# A helical minibinder for a bacterial Cache domain protein

The target was a Cache domain-containing protein from Cystobacterineae, and the sequence used may represent a single domain of it.

Target sequence: MWCIGVVLTVLAGMPPDGVAQLEKVDALLPMLQRLAVDPELVRAVKAQNARGASLASIHAEDDAWIATPALTPAKQRVLESAGARVLARHRATLGRKVAEIFAMDRRGALVGATRRTSDYWQGDEDKFRVPFNEGRVLKEKPFFDESSQAYVIQVSLPVREGRQVIGAITVGLSLLDL

Starting binder, 63 residues: MRELTYKEKYQAFLMFLKFKQNLFRYGNKIKMGAPIKEIIEQLKEVKEALKELIEYVKEKMNQ

This is the structural model for those sequences.
């Protein structure tokens, strides 16, 4: 067989970081920024922020979320939320290159998602902390994401009302569909 | 056999990622106990992705 060993030799030294795909990600940033300030998304994030769930209750929900991969009623509520509907509309417009989108409130708890995530609470992760605390876009190195079953570049952005950061979104961009 | 250009190596790398993605999906379907038909269909995708990669590299090295 013209074997996989020859192919692996050809690929030796190729960087896995997807540099050319990062340029394609940058081209999408204006559309991702429009999502991040979408009035319907802002409204959904504000409504969840106003409910004022305690950090303890958020951690308890996160524990229950992580305990099973199954589509529980709690997960279904997040996937069918007003925030989730906004995300689904934007994903439909952006097309196959978007593997997933999820939105987080001021505590890093999910406001909505286009598919089940591994966690409910994202508050200890850079995908939340960088956009929320620093007000900047974070682009993460490509990886295989089990929730979307795809190699993705995750891009996280602050959700803003005017100049105020009120939450965050993460968009998983399919490396192979960019 | 000629050396592949950077663009050709990058394309081969993307085809290799497609193969790996399908392989991860195949393993996940087995782990999650998916219907036999779905497992077979996913295995077909794995084989097709690998074949495409090998044929691409072979074709380009022989130009």
């Amino acid at each position: 067989m013209w074997c996989i060993g020859v192919v692996l030799t050809v690929l030796a030294g190729m960087p896995p970081d997807g540099v050319a795909q990062l340029e394609k990600v940058d081209a999408l940033l204006p559309m991702l920024q429009r999502l991040a300030v979408d009035p319907e998304l802002v409204r959904a994030v504000k409504a969840q922020n106003a409910r004022g769930a305690s950090l303890a209750s958020i951690h308890a929900e996160d524990d229950a979320w992580i305990a099973t991969p199954a589509l529980t009623p709690a997960k279904q509520r997040v996937l069918e939320s007003a925030g989730a509907r906004v995300l689904a509309r934007h994903r439909a417009t952006l097309g196959r290159k978007v593997a997933e989108i999820f939105a987080m409130d001021r505590r890093g708890a999910l406001v909505g998602a286009t598919r089940r995530t591994s966690d409910y609470w994202q508050g200890d992760e850079d995908k939340f902390r960088v956009p929320f605390n620093e007000g900047r876009v974070l682009k993460e190195k490509p990886f295989f994401d089990e929730s979307s079953q795809a190699y993705v570049i995750q891009v996280s952005l602050p959700v803003r009302e005017g100049r105020q950061v009120i939450g965050a979104i993460t968009v998983g961009l399919s490396l192979l569909d960019l | 056999m000629r050396e592949l250009t950077y663009k050709e190596k990058y394309q081969a790398f993307l085809m290799f990622l497609k193969f790996k993605q399908n392989l991860f999906r195949y393993g996940n379907k087995i782990k999650m106990g998916a219907p036999i038909k779905e497992i077979i269909e996913q295995l077909k995708e794995v084989k097709e992705a690998l074949k495409e990669l090998i044929e691409y590299v072979k074709e380009k090295m022989n130009q």

The site included a greasy N-terminal stretch of the target (Trp2 to Leu11), the loop bearing Met14 and Pro16, a strand region around Phe144, Gln149 and Tyr151, and the C-terminal Leu175 and Leu176. The binder's first helix ran across these patches, while its second lay against the N-terminal stretch.

All structures here were computed, and every outcome reflects a prediction rather than a measured affinity. Each mutant was made from the best design so far, and its changes were kept only if it improved on that design.

## 1. Y6F/R25M

The binder was modified through Y6F/R25M, and its predicted affinity fell sharply. Both changes lay in the first helix. Tyr6 had rested against target Met14, whereas Phe6 only grazed Pro15. Met25 still touched target Gln149 but, lacking arginine's donor groups, lost the hydrogen bond to its backbone. Either loss could have been responsible.

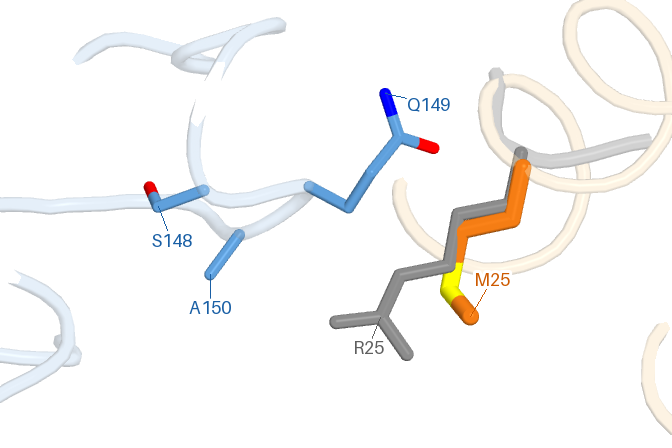
R25M beside target Ser148, Gln149 and Ala150, with the old side chain gray, the new one orange and target residues blue. Dashes in these pictures mark polar contacts in a single prediction; only those that persist from model to model count as bonds in the text.

## 2. Q21R/F24W/K58M

For Q21R/F24W/K58M, binding was expected to be far weaker than that of the starting design. The mutant could not be placed reliably on the target. Previously, binder Gln21 had hydrogen-bonded to the backbone of target Tyr151, Phe24 had met Phe144 and Tyr151, and Lys58 in the second helix had touched Trp2. Larger side chains at 21 and 24 may have crowded the strand region.

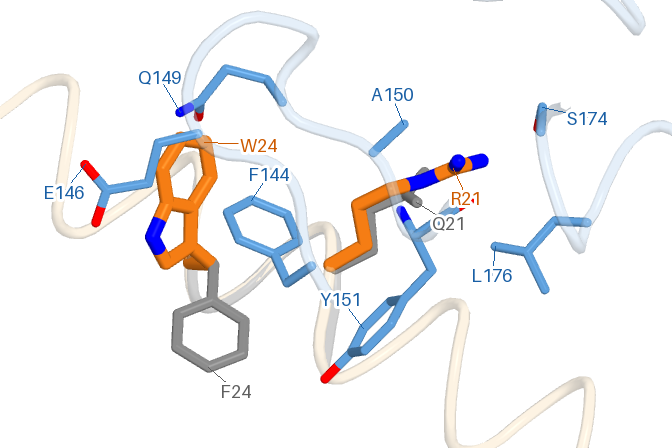
Q21R and F24W laid onto the earlier design's pose, near target Phe144, Ala150, Tyr151 and Leu176.

## 3. K18L

The K18L mutant was predicted to engage the target less strongly than the starting design. Lysine and leucine at this first-helix position both lay against target Leu176. Pairing two leucines might seem favorable, and the contacts did not explain the decline.

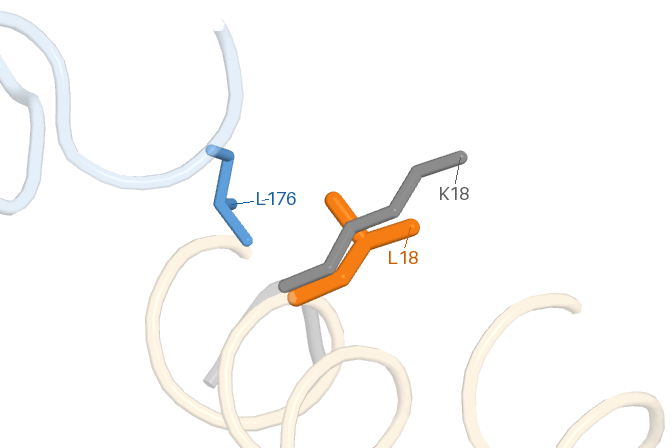
K18L next to target Leu176.

## 4. N28Q/V57I/M61I

With N28Q/V57I/M61I, computed affinity fell. The longer Gln28 left target Gln149 to form a hydrogen bond with Glu146. In the second helix, Ile57 reached target Val10 as well as Val7, but Ile61 only brushed Trp2, which the flexible methionine had contacted well. The first helix also lost contacts, including that of binder Leu14 with target Leu176. The gains apparently did not offset the losses.

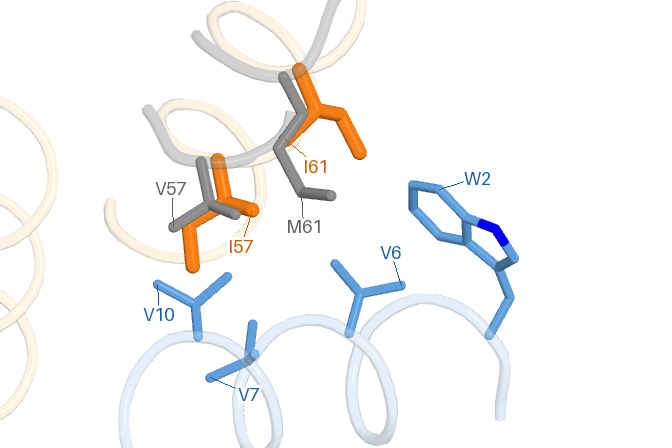
V57I and M61I facing target Trp2, Val6, Val7 and Val10.

## 5. F19W/K20Q

For F19W/K20Q, binding was expected to be stronger than that of the starting design. Phe19 in the first helix had made no consistent contact, whereas the larger indole of Trp19 reached target Ile4. Gln20 lay against target Tyr151, as lysine had, but without a charge. Added nonpolar burial was a plausible reason, although neither change was tested alone. This became the best design so far.

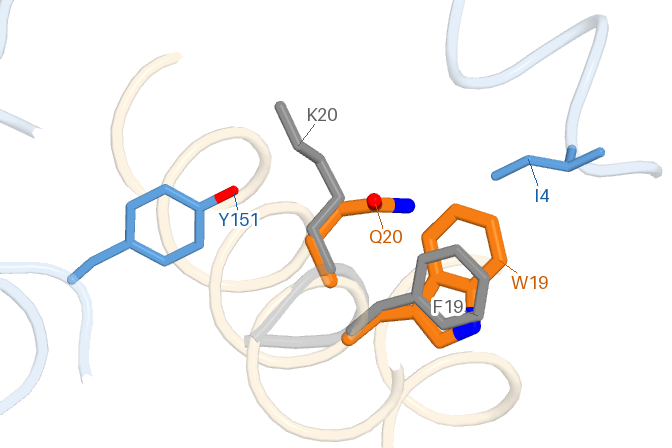
F19W and K20Q with target Ile4 and Tyr151.

## 6. F13V

The F13V mutant was predicted to hold the target about as strongly as the best design so far. Phe13 in the first helix had touched target Met14 and Pro16, and the smaller valine kept only Pro16. Binder Tyr10 also lost contacts, while Ile54 gained one with target Val7. The phenyl ring seemed dispensable here.

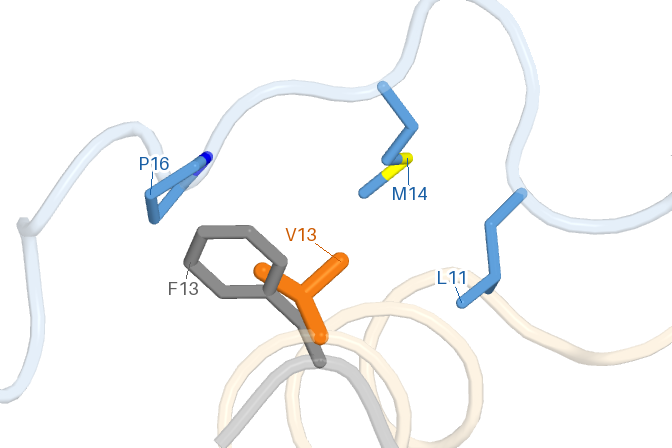
F13V near target Leu11, Met14 and Pro16.

## 7. L53F

When L53F was introduced into the second helix, predicted affinity held roughly steady. Phenylalanine sat against target Val7 just as leucine had. The bulkier ring found no new partner, and some contacts elsewhere lapsed, among them those of binder Phe16 with target Leu8 and Trp19 with Ile4.

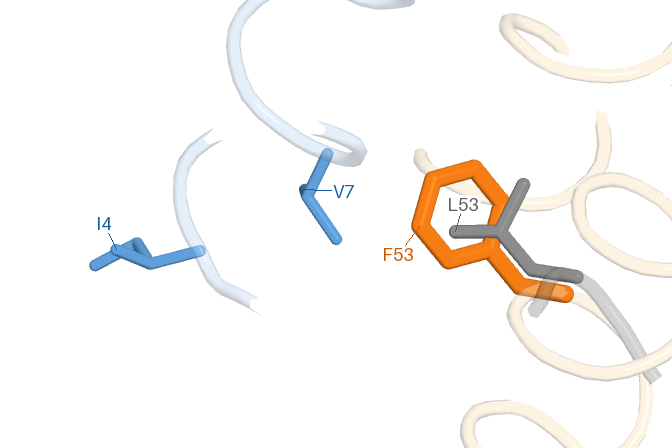
L53F beside target Ile4 and Val7.

## 8. N28Y

For N28Y, expected binding was on par with the best design so far. Tyrosine retained asparagine's contact with target Gln149 and extended to Glu146. Touching more of this polar patch brought no evident benefit, perhaps because it offered little nonpolar surface to bury.

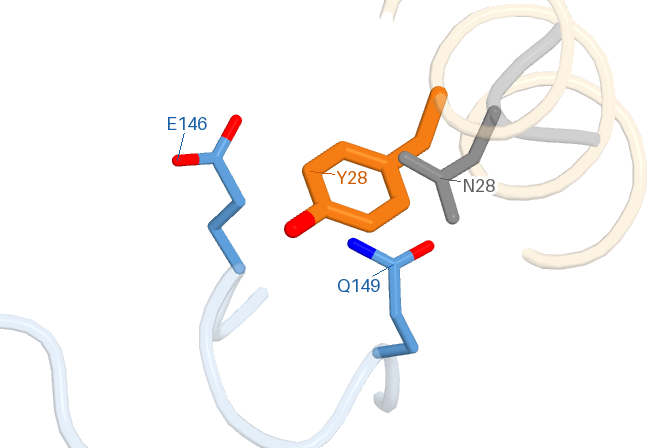
N28Y with target Glu146 and Gln149.

## 9. K18A

The K18A mutant was modelled as binding about as strongly as the best design so far. Alanine was almost too short to reach target Leu176, so lysine's contact there probably contributed little. The earlier decline with leucine therefore seemed to reflect something unfavorable about leucine itself rather than a need for lysine.

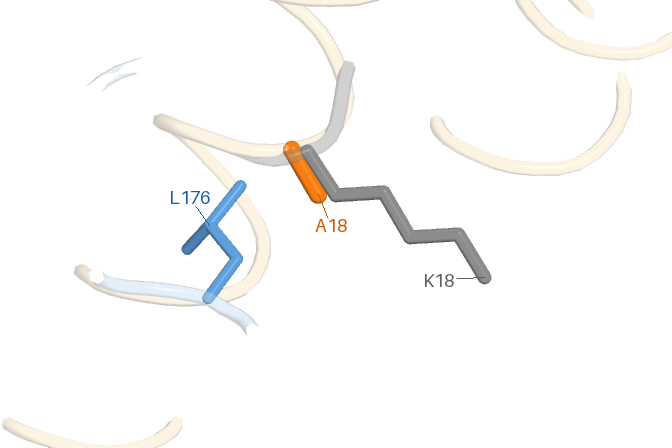
K18A opposite target Leu176.

## 10. K18Y/Q21M/N28E

The binder was altered through K18Y/Q21M/N28E, and its predicted affinity dropped steeply. No dependable binding arrangement emerged. Tyr18 put a large ring where lysine had met target Leu176, Met21 could not supply glutamine's hydrogen bond to the Tyr151 backbone, and Glu28 introduced a negative charge at a position within reach of target Glu146. These effects could not be separated.

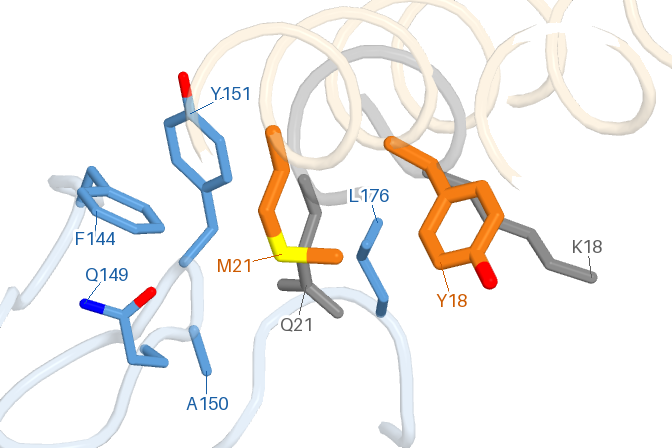
Q21M and K18Y with target Phe144, Gln149, Ala150, Tyr151 and Leu176.

## 11. F24W/K58I

For F24W/K58I, binding was expected to be weaker than that of the best design so far. In that design, Phe24 contacted only target Phe144. Trp24 added contact and a hydrogen bond with Tyr151. At the other end of the site, however, Ile58 moved from target Trp2 to Cys3, and binder Met1 and Met61 also let go of Trp2. That loss may have outweighed the new bond, though tryptophan's bulk could also have been costly.

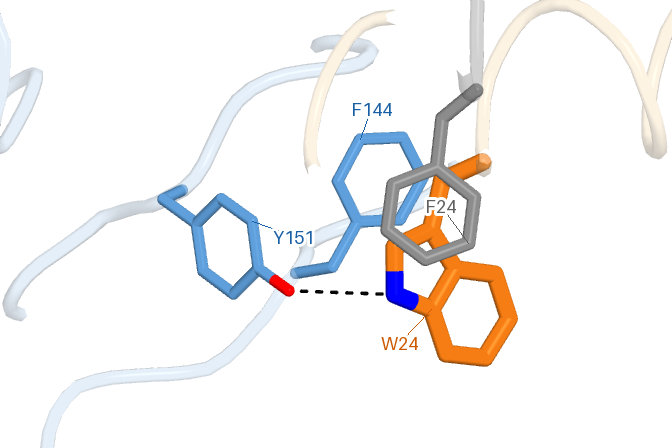
F24W against target Phe144 and Tyr151.

## 12. L50I

The L50I mutant was predicted to engage the target about as well as the best design so far. Both isomers at this second-helix position touched target Ile4, suggesting that this nonpolar contact was insensitive to where the side chain branched.

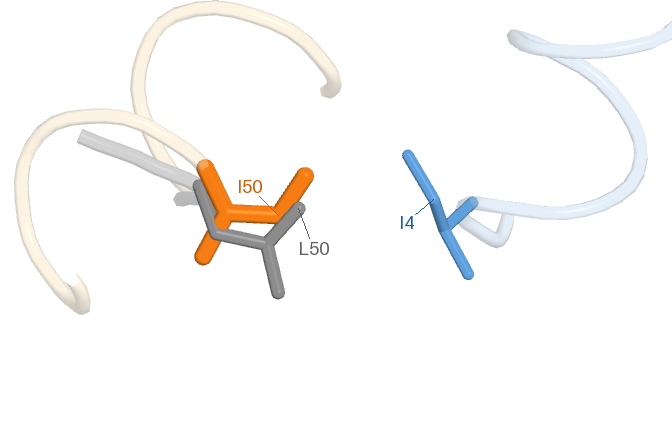
L50I next to target Ile4.

## 13. F24H

With F24H, computed affinity rose. Histidine kept the contact with target Phe144 and both leaned against and hydrogen-bonded to Tyr151, while binder Gln21 lost its contact with Phe144. The imidazole probably suited this spot because it combined a flat ring with polar nitrogens. Tryptophan had made similar contacts, but with more bulk and alongside another change. F24H joined F19W/K20Q in the best design so far.

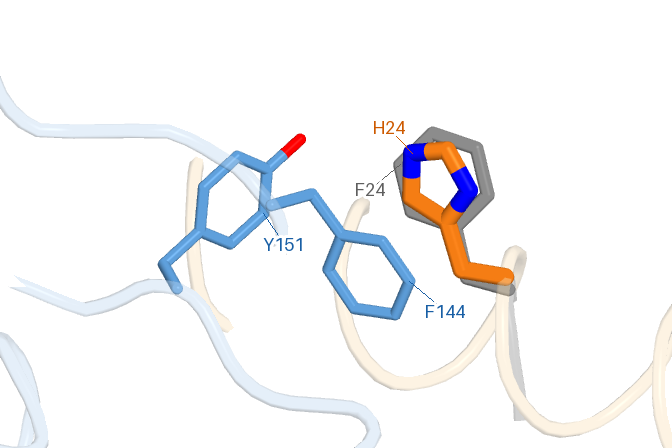
F24H with target Phe144 and Tyr151.

## 14. F16Y/Q21P/R25I

For F16Y/Q21P/R25I, expected binding was much weaker than that of the best design so far. The position of the binder became uncertain. Tyr16 added a hydroxyl where phenylalanine had nestled against target Leu8 and Leu11. Pro21 and Ile25 removed the side chains that bonded to the backbones of target Tyr151 and Gln149, and proline was also liable to distort the first helix.

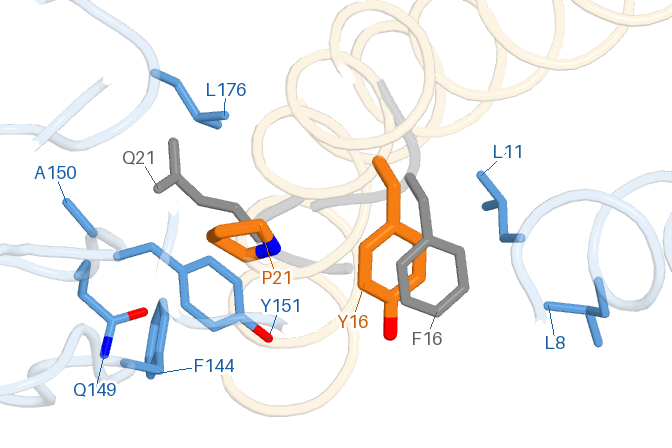
Q21P and F16Y laid onto the earlier design's pose, near target Leu8, Leu11, Tyr151 and Leu176.

## 15. Y10V/F13W/E59K

The Y10V/F13W/E59K mutant was predicted to engage the target more strongly than the best design so far. Tyr10 in the first helix had touched target Met14, Gly18, Ala20 and Gln21, whereas Val10 kept only Ala20. One turn along, Trp13 retained Pro16 and spread to Gly18 and Leu175. Position 59 in the second helix had no lasting target contact before or after.

Shrinking one side chain may have let its neighbor fill the space more effectively. This would fit the neutral result for F13V if phenylalanine, like valine, had left the space underused, but no change was isolated. All three were carried forward.

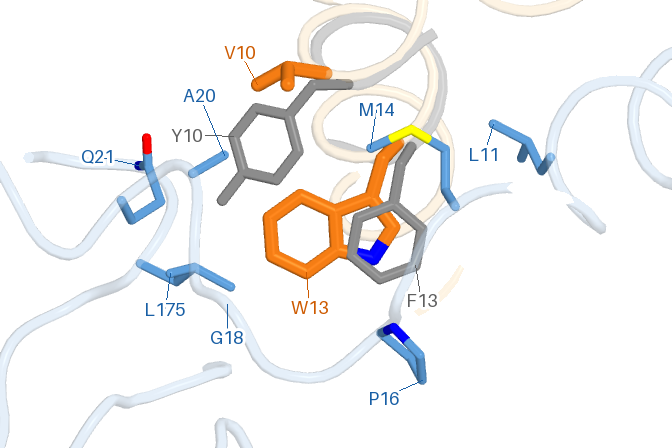
F13W and Y10V among target Met14, Pro16, Gly18, Ala20, Gln21 and Leu175.

## 16. L53Q/I54K/K58Q

After the second helix was modified through L53Q/I54K/K58Q, predicted affinity fell a long way. Gln53 only skimmed target Val7, where leucine had sat firmly. Lys54 still touched Trp2, as isoleucine had, but Gln58 nearly lost it. Binder Met1, Phe16 and Trp19 also lost contacts with the target's N-terminal stretch. Polar side chains probably matched this greasy surface poorly, and may also have loosened the binder's own core.

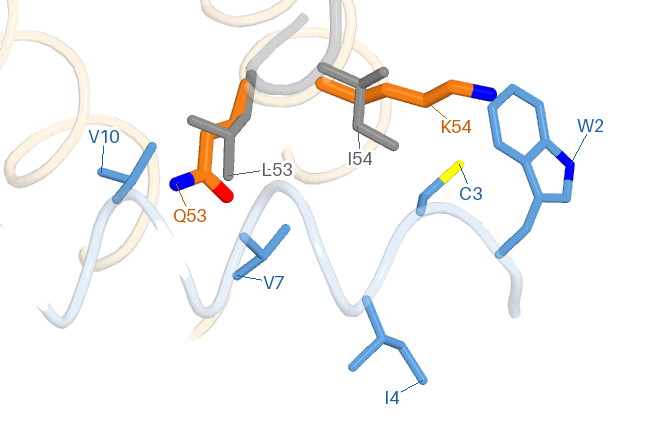
I54K and L53Q facing target Trp2, Cys3, Ile4, Val7 and Val10.

## 17. L14R/N28Q/K58R

For L14R/N28Q/K58R, binding was expected to be far weaker than that of the best design so far. Leu14 in the first helix had rested on target Gln21 and Leu176. Arg14 hydrogen-bonded to the Leu176 backbone but brought its positive charge close to target Lys24. Gln28 again swapped Gln149 for Glu146, and Arg58 stayed on Trp2. Binder Val10 and Trp13 lost target Ala20 and Gly18, respectively. Charge repulsion and lost packing were plausible causes, though unproven.

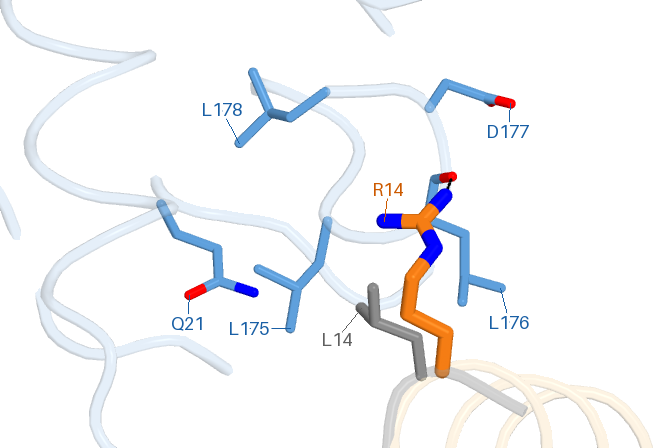
L14R near target Gln21, Leu175, Leu176, Asp177 and Leu178.

## 18. Q21M

The Q21M mutant was predicted to bind far less strongly than the best design so far. Methionine kept glutamine's contacts with target Ala150, Tyr151 and Leu176 and even added Phe144, but the hydrogen bond to the Tyr151 backbone disappeared. Because this change came alone, it pointed to that bond as an anchor that extra packing could not replace. The earlier mutants carrying arginine, methionine or proline here agreed with this reading.

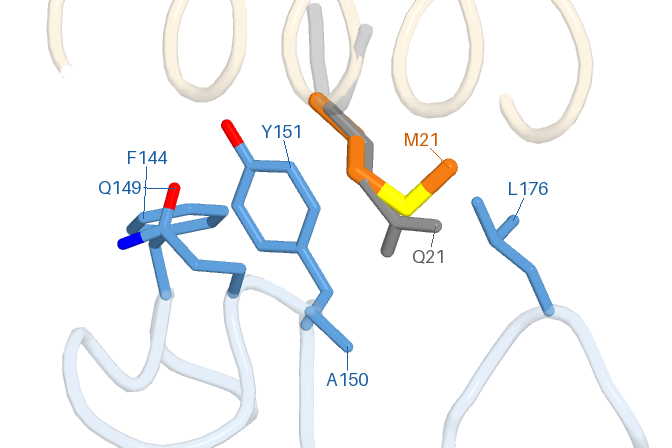
Q21M with target Phe144, Gln149, Ala150, Tyr151 and Leu176.

## The resulting design

The best design overall was mutant 15, which carried Y10V/F13W/F19W/K20Q/F24H/E59K. It was predicted to bind far better than the starting design, and its interface was modelled with confidence.

Final sequence: MRELTYKEKVQAWLMFLKWQQNLHRYGNKIKMGAPIKEIIEQLKEVKEALKELIEYVKKKMNQ

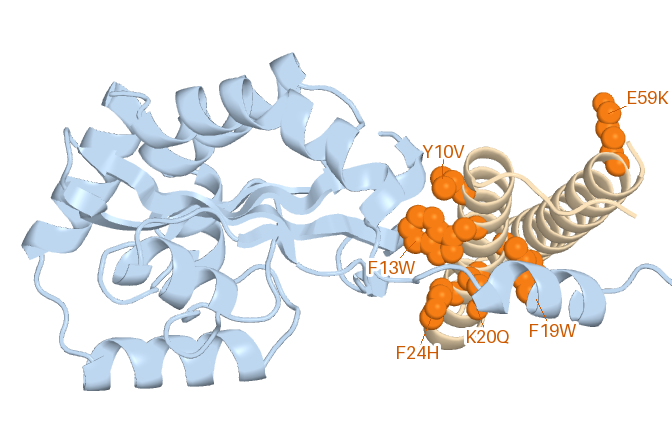
The whole final complex, with the target pale blue, the binder pale orange and side chains that differ from the start as orange spheres.

## What the target wants from a binder

At the strand region, the predictions favored precise polar contacts: binder Gln21 bonded to the backbone of target Tyr151, and a compact His24 met Phe144 and Tyr151. Arg25, bonded to the Gln149 backbone, also appeared worth keeping, although it was never changed alone.

Elsewhere they favored nonpolar cover, on evidence mostly from combined changes. This meant Trp13 with a small Val10 at the target's Pro16 loop, Leu14 at Leu176, Phe16 at Leu8 and Leu11, and Trp19 at Ile4, accompanied by Gln20 at Tyr151. Hydrophobic residues at binder positions 53, 54, 57 and 61, together with the long chain of Lys58, suited target Trp2, Val7 and Val10.

Binder positions 28 and 50 tolerated the single changes tried, and position 18 accepted alanine but not leucine. The predictions argued most clearly against replacing binder Gln21, and more tentatively against a positive charge at 14, polar residues at 53 and 54, and changes that pulled the binder away from target Trp2.